User: How can an antibody grip a patch of strands and loops that mixes hydrophobic side chains with histidines and charged groups? The target is a NirD/YgiW/YdeI family stress tolerance protein from Rahnella.

Target: MVKKSALLIMLFPMFALANHSHTREVTVAQAKTLRDDARVMLTGKIISYAGDDDRYWFQDSTGKIRIDVDDDDDDDERRLIGKTVHIIGDVDKDDGRVEIDVDHVVVGN

Starting Fv: VH: EVQLVESGGGLVQPGGSLRLSCAASGFSIYGYRIHWVRQAPGKGLEWVAYILGIFDALSYADSVKGRFTISADTSKNTAYLQMNSLRAEDTAVYYCARGLWPFGSSSLFPLSNDFLYWGQGTLVTVSS VL: DIQMTQSPSSLSASVGDRVTITCRASQSIDDYLAWYQQKPGKAPKLLIYSATTLQSGVPSRFSGSRSGTDFTLTISSLQPEDFATYYCQQTFPIPLTFGQGTKVEIK

Structure prediction before any mutation:
């Protein structure tokens, strides 16, 4: 009588989700009150170029904020002006200024 | 065929905890906002929370913030609602719901959170 | 937060009647409004999204309209299967909010 055993070793990586900041959907006004490096998603319109490379003004019903678009797979970032978008990124507080370091842009239309 | 099936409802005492599941089939939850919407007996609809797995984005209604935790396991295609510190006013049928379009679709209104697909609901009763 | 004020809370009507239900947003929501039908013991069913767009498979007797922050669901000729509770929903931004509902009953 032959008996065989199969040992399945499951590697359970410990995800560091307890310290990870989930992405919170917020308004511009709310984003300005959050901590540096807070992970956020905002919805609004890219209204104009802000005079620095890859920086734009982003506006919703609560105000406007500068965004730094770090998505380098686009060959035509200026086509985003006038578009309603979701932006995903991190709050960047530096020198008393608040902006969003954007790593994803999802166009509404 | 798109389906959502809630489970985990039951009777629990005030201050207790309960975990609801929303098992999805016919689509991947990863690219959609999955919402929880509740309805107290004889009352209207109240939005509770959503999760969007692709960006780990989530939000809660003020009435549940700090007590409820939404999560998702894409490998099981299932969203969860962990409900802690339950109160009598949390008594409701809890639905999970999905919108018309995947997040980031080029559809006409991709920002909209309209609920095309609903589960059958699971009843949570919080009573002494 | 955006409040949705729905009226009336209930109405009685006969088959064949024209039924109008209104919903007012506390601030501008553009066309981010949906209408639902709910029958007892069932989940809500999407009728209209984007204020005026009829969902696939929904009868053409249902229509939606907007004037500013006032939204209207109209049933042009009420049918026996239309006796239900109707909800409006503001669909953007978060937090999402519903009207308190309108129960349409047999007269």
């Amino acid at each position: 009588m032959v008996k065989k055993s199969a040992l399945l070793i499951m590697l359970f990586p410990m995800f560091a989700l307890a310290n990870h900041s989930h992405t919170r959907e917020v308004t511009v006004a709310q984003a300005k009150t959050l901590r540096d490096d807070a992970r956020v998603m905002l919805t609004g319109k890219i209204i104009s170029y802000a005079g620095d490379d890859d920086r734009y003004w982003f506006q919703d019903s609560t105000g406007k904020i500068r965004i730094d678009v770090d998505d380098d797979d686009d060959d035509d970032e200026r086509r985003l002006i006038g578009k309603t978008v979701h932006i995903i990124g991190d709050v960047d507080k530096d020198d008393g200024r608040v902006e969003i370091d954007v790593d994803h842009v999802v166009v509404g239309n | 065929e798109v389906q959502l099936v809630e489970s985990g409802g039951g009777l629990v005492q005030p201050g207790g905890s309960l975990r609801l599941s929303c098992a999805a089939s016919g689509f991947s939850i990863y690219g959609y906002r999955i919402h929880w919407v509740r309805q107290a007996p004889g009352k209207g609809l109240e939005w509770v929370a959503y999760i969007l797995g692709i960006f780990d984005a989530l939000s809660y209604a003020d009435s549940v913030k700090g007590r409820f935790t939404i999560s998702a396991d894409t490998s099981k295609n299932t969203a969860y609602l962990q409900m802690n510190s339950l109160r009598a006013e949390d008594t409701a049928v809890y639905y999970c719901a999905r919108g018309l379009w995947p997040f980031g679709s080029s559809s006409l209104f991709p920002l909209s959170n309209d609920f095309l697909y609903w589960g059958q609901g699971t009843l949570v009763t919080v009573s002494s | 937060d955006i409040q949705m004020t729905q009226s009336p809370s209930s109405l009685s009507a006969s088959v064949g009647d024209r039924v109008t239900i209104t919903c007012r947003a506390s601030q501008s929501i553009d066309d981010y409004l949906a209408w639902y039908q709910q029958k007892p013991g069932k989940a809500p069913k999407l009728l209209i999204y984007s204020a005026t767009t009829l969902q696939s498979g929904v009868p053409s007797r249902f229509s939606g309209s907007r004037s500013g922050t006032d939204f209207t669901l109209t049933i042009s000729s009420l049918q026996p299967e239309d006796f239900a509770t109707y909800y409006c929903q503001q669909t953007f931004p978060i937090p999402l909010t519903f009207g308190q509902g309108t129960k349409v009953e047999i007269k």

Expert: It needs to cover the greasy surface while finding partners for any polar groups it buries. All structures and outcomes here are computed, with no affinity measurements behind them. Numbering runs sequentially along each chain, and binder residues are marked VH or VL.

User: What comes of swapping VH Ser112 to Asn and VL Ile94 to Leu?

Expert: The serine has no stable contact, and the isoleucine rests on target Glu25. This variant ranks better and becomes the baseline. The leucine stays on Glu25, while the asparagine grazes target Asn109, which gains a backbone hydrogen bond with VH Ser106. That bond may help, though neither swap is tested alone.

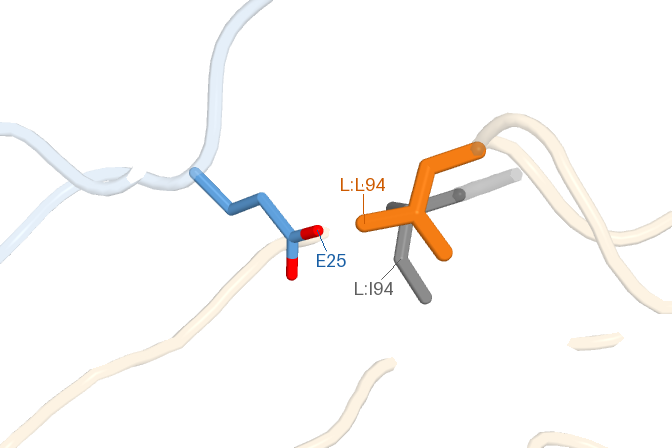
VL Ile94 to Leu beside target Glu25, with the old side chain gray, the new one orange and the target blue. Each close-up shows one of several predicted models, with close polar atoms joined by dashes; a bond that most other predictions lack is treated as absent in the text.

User: And VH Arg33 to Glu, Pro110 to Ser and Leu111 to Asn?

Expert: In this baseline the arginine brushes target Met41, His86 and Asn109, the leucine brushes Thr43, His86 and Asn109, and the proline holds nothing steadily. The variant ranks far worse, with no reliable pose. The new carboxylate may repel target Glu25, the arginine's partner in the starting design.

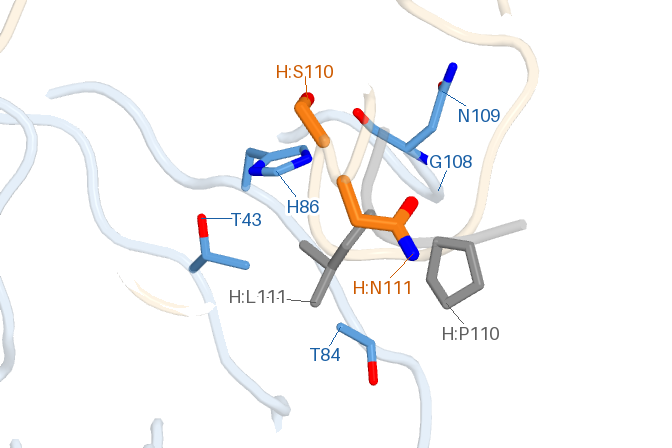
VH Leu111 to Asn and Pro110 to Ser, overlaid on the earlier pose near target Thr43, His86 and Asn109.

User: What about VH Arg33 to Glu, Ala57 to Tyr and Phe103 to Tyr?

Expert: Besides the arginine's light contacts, the alanine meets target Thr23 and Met41, and the phenylalanine covers Met41, His86 and Val106. Predicted binding is far worse, and the placement is uncertain. Charge repulsion is again plausible, as is crowding at VH position 57.

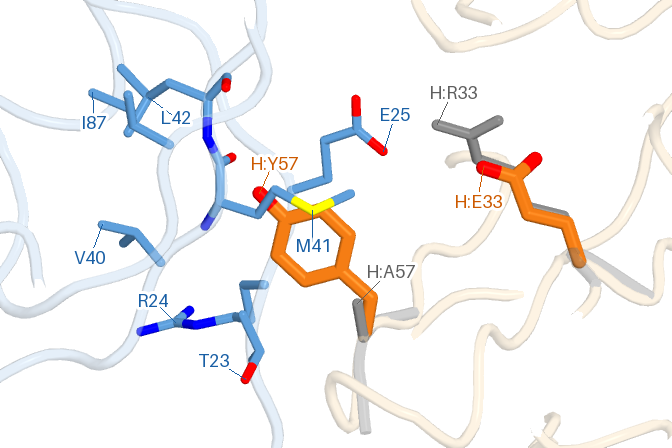
VH Ala57 to Tyr and Arg33 to Glu, overlaid on the earlier pose near target Thr23, Glu25 and Met41.

User: How about VH Phe55 to Tyr, Ala57 to Val and Leu58 to Ile?

Expert: The phenylalanine lies against target Ile88, His104 and Val106, the alanine against Thr23 and Met41, and the leucine against His22, with backbone bonds to Thr23 and Glu25. The variant outperforms the baseline in silico and replaces it. The packing persists, VH Pro110 gains a backbone hydrogen bond to target His86, and VH Arg33 again forms a salt bridge with target Glu25, although the backbone bonds to Glu25 and Asn109 disappear. Beta-branched side chains favor extended backbones, which may suit pairing along this strand.

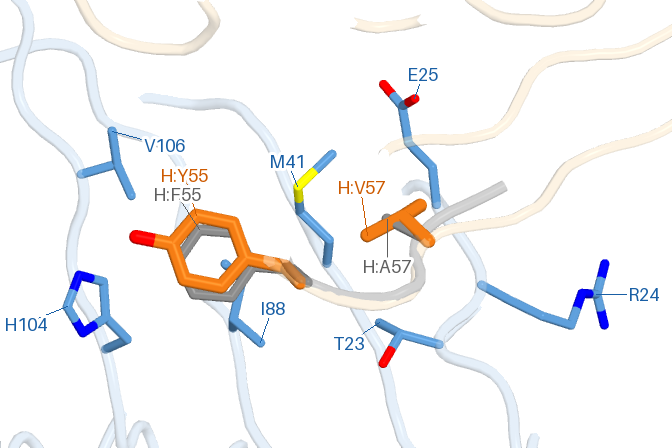
VH Phe55 to Tyr and Ala57 to Val among target Thr23, Met41, Ile88, His104 and Val106.

User: What do VH Arg33 to Lys and Pro110 to Gly do?

Expert: The arginine pairs with target Glu25, and the proline contacts His86. The ranking is about level, so the baseline stays. Lysine keeps the salt bridge, glycine loses contact, and VH Tyr55 loses its backbone bond to target Thr23. The contacts don't explain why these losses are tolerated.

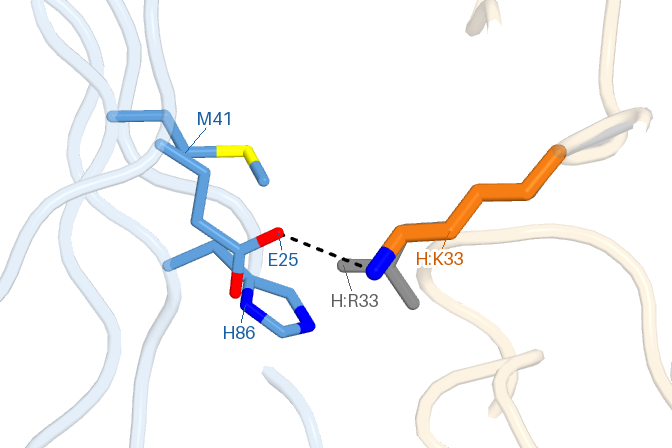
VH Arg33 to Lys near target Glu25, Met41 and His86.

User: And VH Arg33 to Lys with Ser107 to Ala?

Expert: The arginine holds target Glu25, while the serine has no steady partner. This ranks about the same and is not kept. The alanine stays clear, and VH Pro110 loses its bond to target His86. The salt bridge survives, suggesting either cation serves.

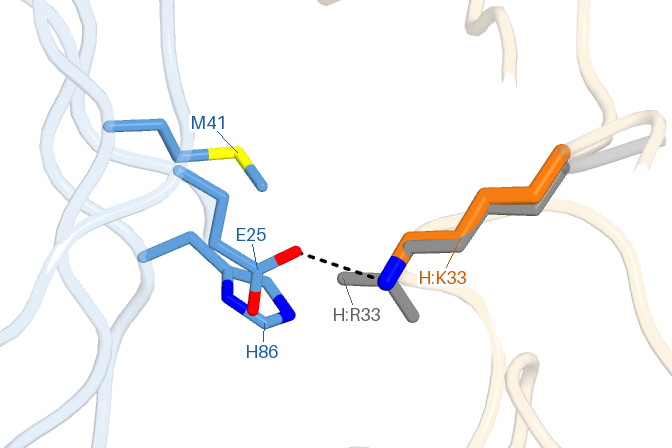
VH Arg33 to Lys with target Glu25, Met41 and His86.

User: What if VH Arg33 to Lys accompanies VL Phe92 to His and Pro93 to Leu?

Expert: The arginine bridges to target Glu25, the phenylalanine leans on Thr43, and the proline is unengaged. Predicted binding is essentially unchanged, and the baseline stands. Lysine retains the bridge, histidine loses contact, and leucine skims target Ser61. VH Tyr55 again loses its backbone bond, apparently at little cost.

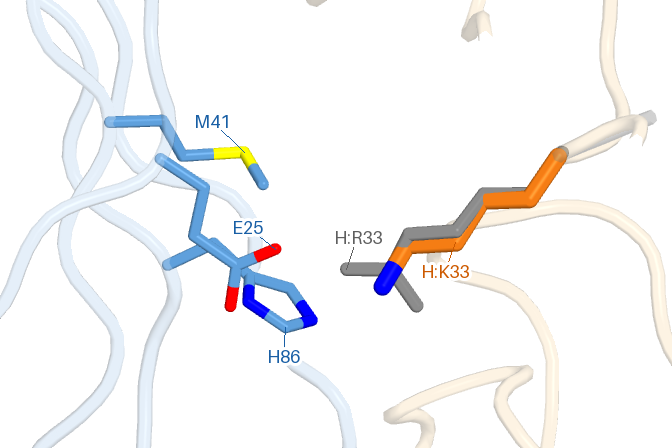
Target Glu25, Met41 and His86 around VH Arg33 to Lys.

User: How do VH Trp101 to Gly, VH Pro102 to Ala and VL Pro93 to Leu fare?

Expert: None of the old residues contacts the target consistently. The variant is predicted to bind better, and all three swaps carry forward. The leucine grazes target Thr27 and Ser61, and VL Phe92 moves from target Thr43 to Ser61. These small changes explain little; perhaps a less bulky, more flexible CDR-H3 settles more easily.

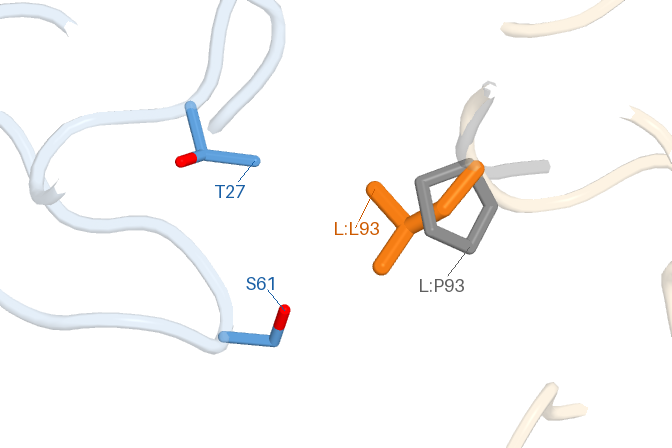
VL Pro93 to Leu beside target Thr27 and Ser61.

User: What about VH Leu108 to Ser and Phe115 to Leu?

Expert: Neither has a lasting target contact. The ranking hardly moves, and the swaps are dropped. The replacements also stay clear, which probably explains the tolerance.

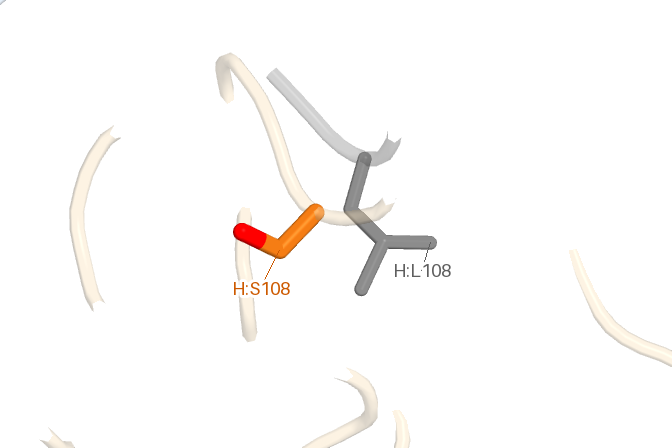
VH Leu108 to Ser, with no target residue near enough to draw.

User: And VH Ile58 to Phe, Gly104 to Tyr and Ser106 to Asn?

Expert: The isoleucine sits on target His22 and pairs with the Thr23 backbone. The glycine skims target Val106, Gly108 and Asn109, and the serine nestles against the latter two. The variant underperforms badly in silico, yielding no dependable pose. Every replacement is larger, so crowding is plausible.

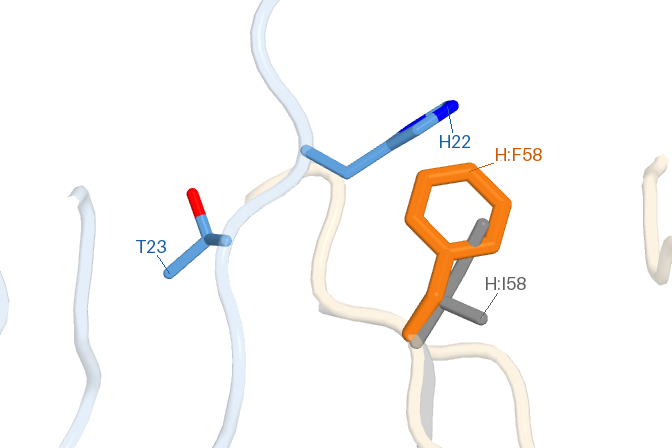
VH Ile58 to Phe beside target His22 and Thr23.

User: What happens with VH Phe109 to Asn and VL Leu94 to Phe?

Expert: The phenylalanine spans target Thr84, Val85, His86, Val106, Val107 and Gly108, and the leucine touches Glu25. This variant ranks far worse. The new VL ring still meets target Glu25, but the asparagine merely brushes Asn109, and VH Pro110 leaves target Thr43. Losing broad aromatic cover is the likelier cause, though it is not isolated.

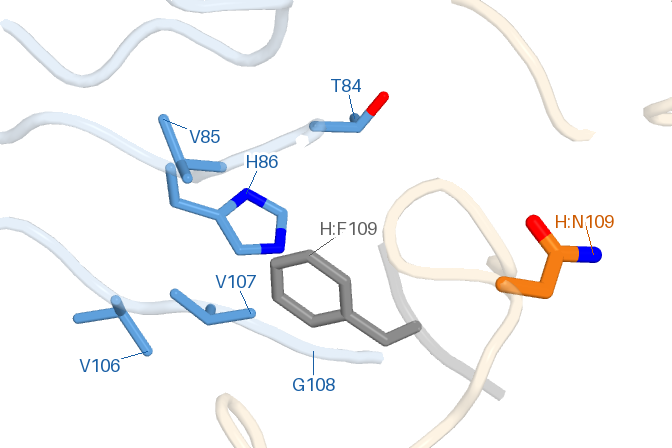
VH Phe109 to Asn with target Thr84 through His86 and Val106 through Gly108.

User: How about VH Tyr55 to Val, Val57 to Asn and Ile58 to Leu?

Expert: The tyrosine covers target Ile88, His104 and Val106, the valine Thr23 and Met41, and the isoleucine His22. Binding is predicted to be much worse, with no trustworthy pose. Leucine was tolerated earlier, so suspicion falls on the lost ring and the polar amide beside target Met41.

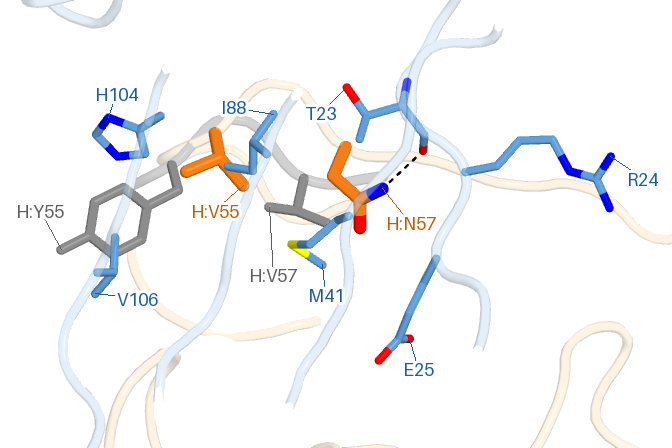
VH Tyr55 to Val and Val57 to Asn near target Thr23, Met41, Ile88, His104 and Val106.

User: And VH Arg33 to Lys, VH Leu111 to Pro and VL Phe92 to His?

Expert: The originals respectively pair with target Glu25, graze Thr43 and rest on Ser61. The variant roughly ties the baseline, which stays. Lysine preserves the salt bridge, proline has no steady contact, and histidine just reaches Ser61, suggesting the latter two positions are peripheral.

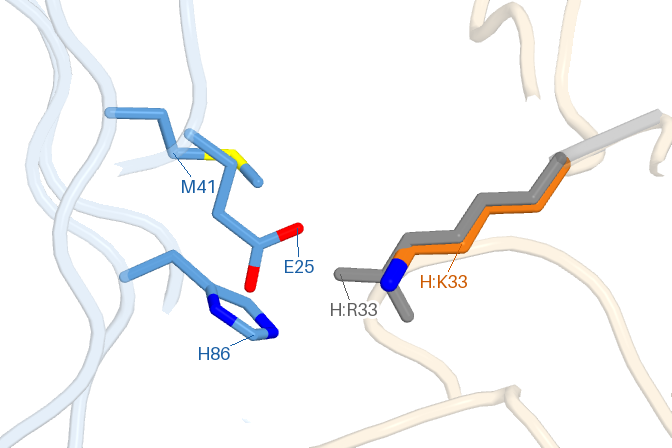
VH Arg33 to Lys alongside target Glu25, Met41 and His86.

User: What do VH Val57 to Leu and Ser59 to His do?

Expert: The valine fits against target Thr23 and Met41, and the serine lightly touches Glu25. The pair ranks far worse, and no convincing pose emerges. Room along this strand may be too limited for one or both larger side chains.

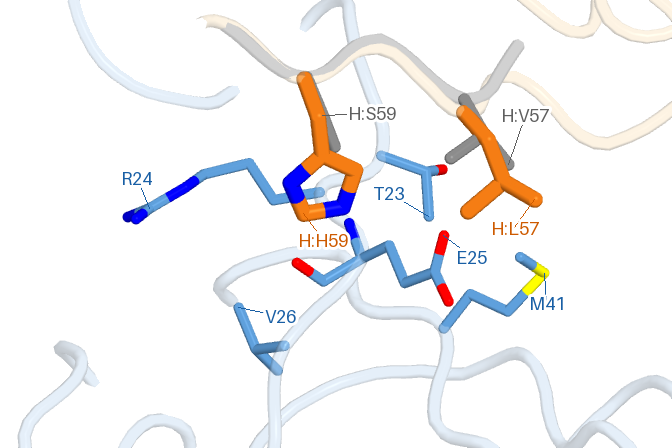
VH Val57 to Leu and Ser59 to His, overlaid on the earlier pose near target Thr23, Glu25 and Met41.

User: What about VH Arg33 to Lys, VH Tyr55 to Gln and VL Phe92 to Met?

Expert: The arginine pairs with target Glu25, the tyrosine covers Ile88, His104 and Val106, and the phenylalanine meets Ser61. In silico, the variant underperforms by a wide margin. The pose shifts: lysine only grazes target Glu25 and His86, glutamine retains just Ile88, and methionine loses contact. VH Phe109 also leaves target Thr84 through His86. Since lysine and changes at VL position 92 were tolerated elsewhere, losing the tyrosine ring is the likeliest cause.

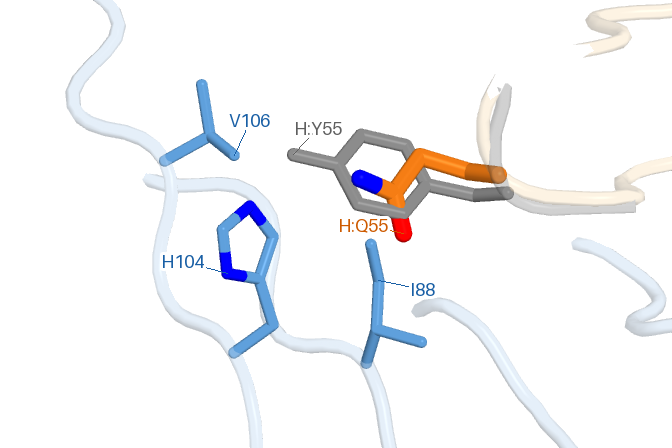
VH Tyr55 to Gln near target Ile88, His104 and Val106.

User: Which design ranks best overall, and what does this target want?

Expert: The best carries VH Tyr55, Val57, Ile58, Gly101, Ala102 and Asn112, with VL Leu93 and Leu94. It ranks far better than the start, with a confidently modelled interface.

Final Fv: VH: EVQLVESGGGLVQPGGSLRLSCAASGFSIYGYRIHWVRQAPGKGLEWVAYILGIYDVISYADSVKGRFTISADTSKNTAYLQMNSLRAEDTAVYYCARGLGAFGSSSLFPLNNDFLYWGQGTLVTVSS VL: DIQMTQSPSSLSASVGDRVTITCRASQSIDDYLAWYQQKPGKAPKLLIYSATTLQSGVPSRFSGSRSGTDFTLTISSLQPEDFATYYCQQTFLLPLTFGQGTKVEIK

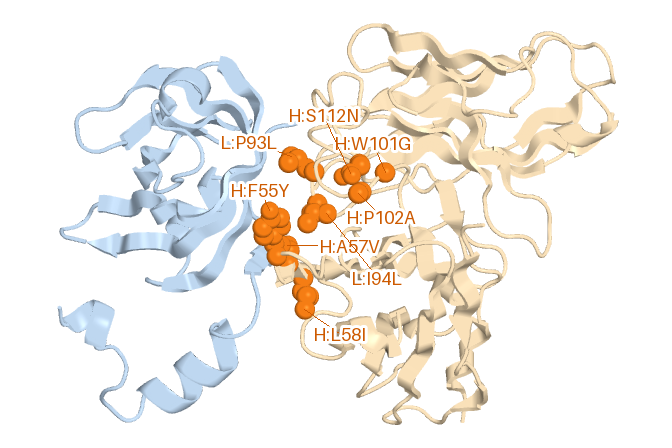
The final complex, with the target pale blue, the binder pale orange and side chains changed from the start as orange spheres.

The predictions favor aromatic cover of the target's strands: VH Tyr55 over target Ile88, His104 and Val106, with VH Phe103 and Phe109 around target His86 and Val106. They also favor backbone pairing of VH Asp56 and Ile58 with target Thr23, a compact hydrophobic residue at VH position 57, and Arg or Lys at VH position 33, joining VH Tyr50 at target Glu25.

Because the swaps come in groups, the cautions are inferences: avoid an acid facing target Glu25, loss of the rings at VH positions 55 and 109, a polar residue at VH position 57, and extra bulk at VH positions 57 through 59, 104 and 106.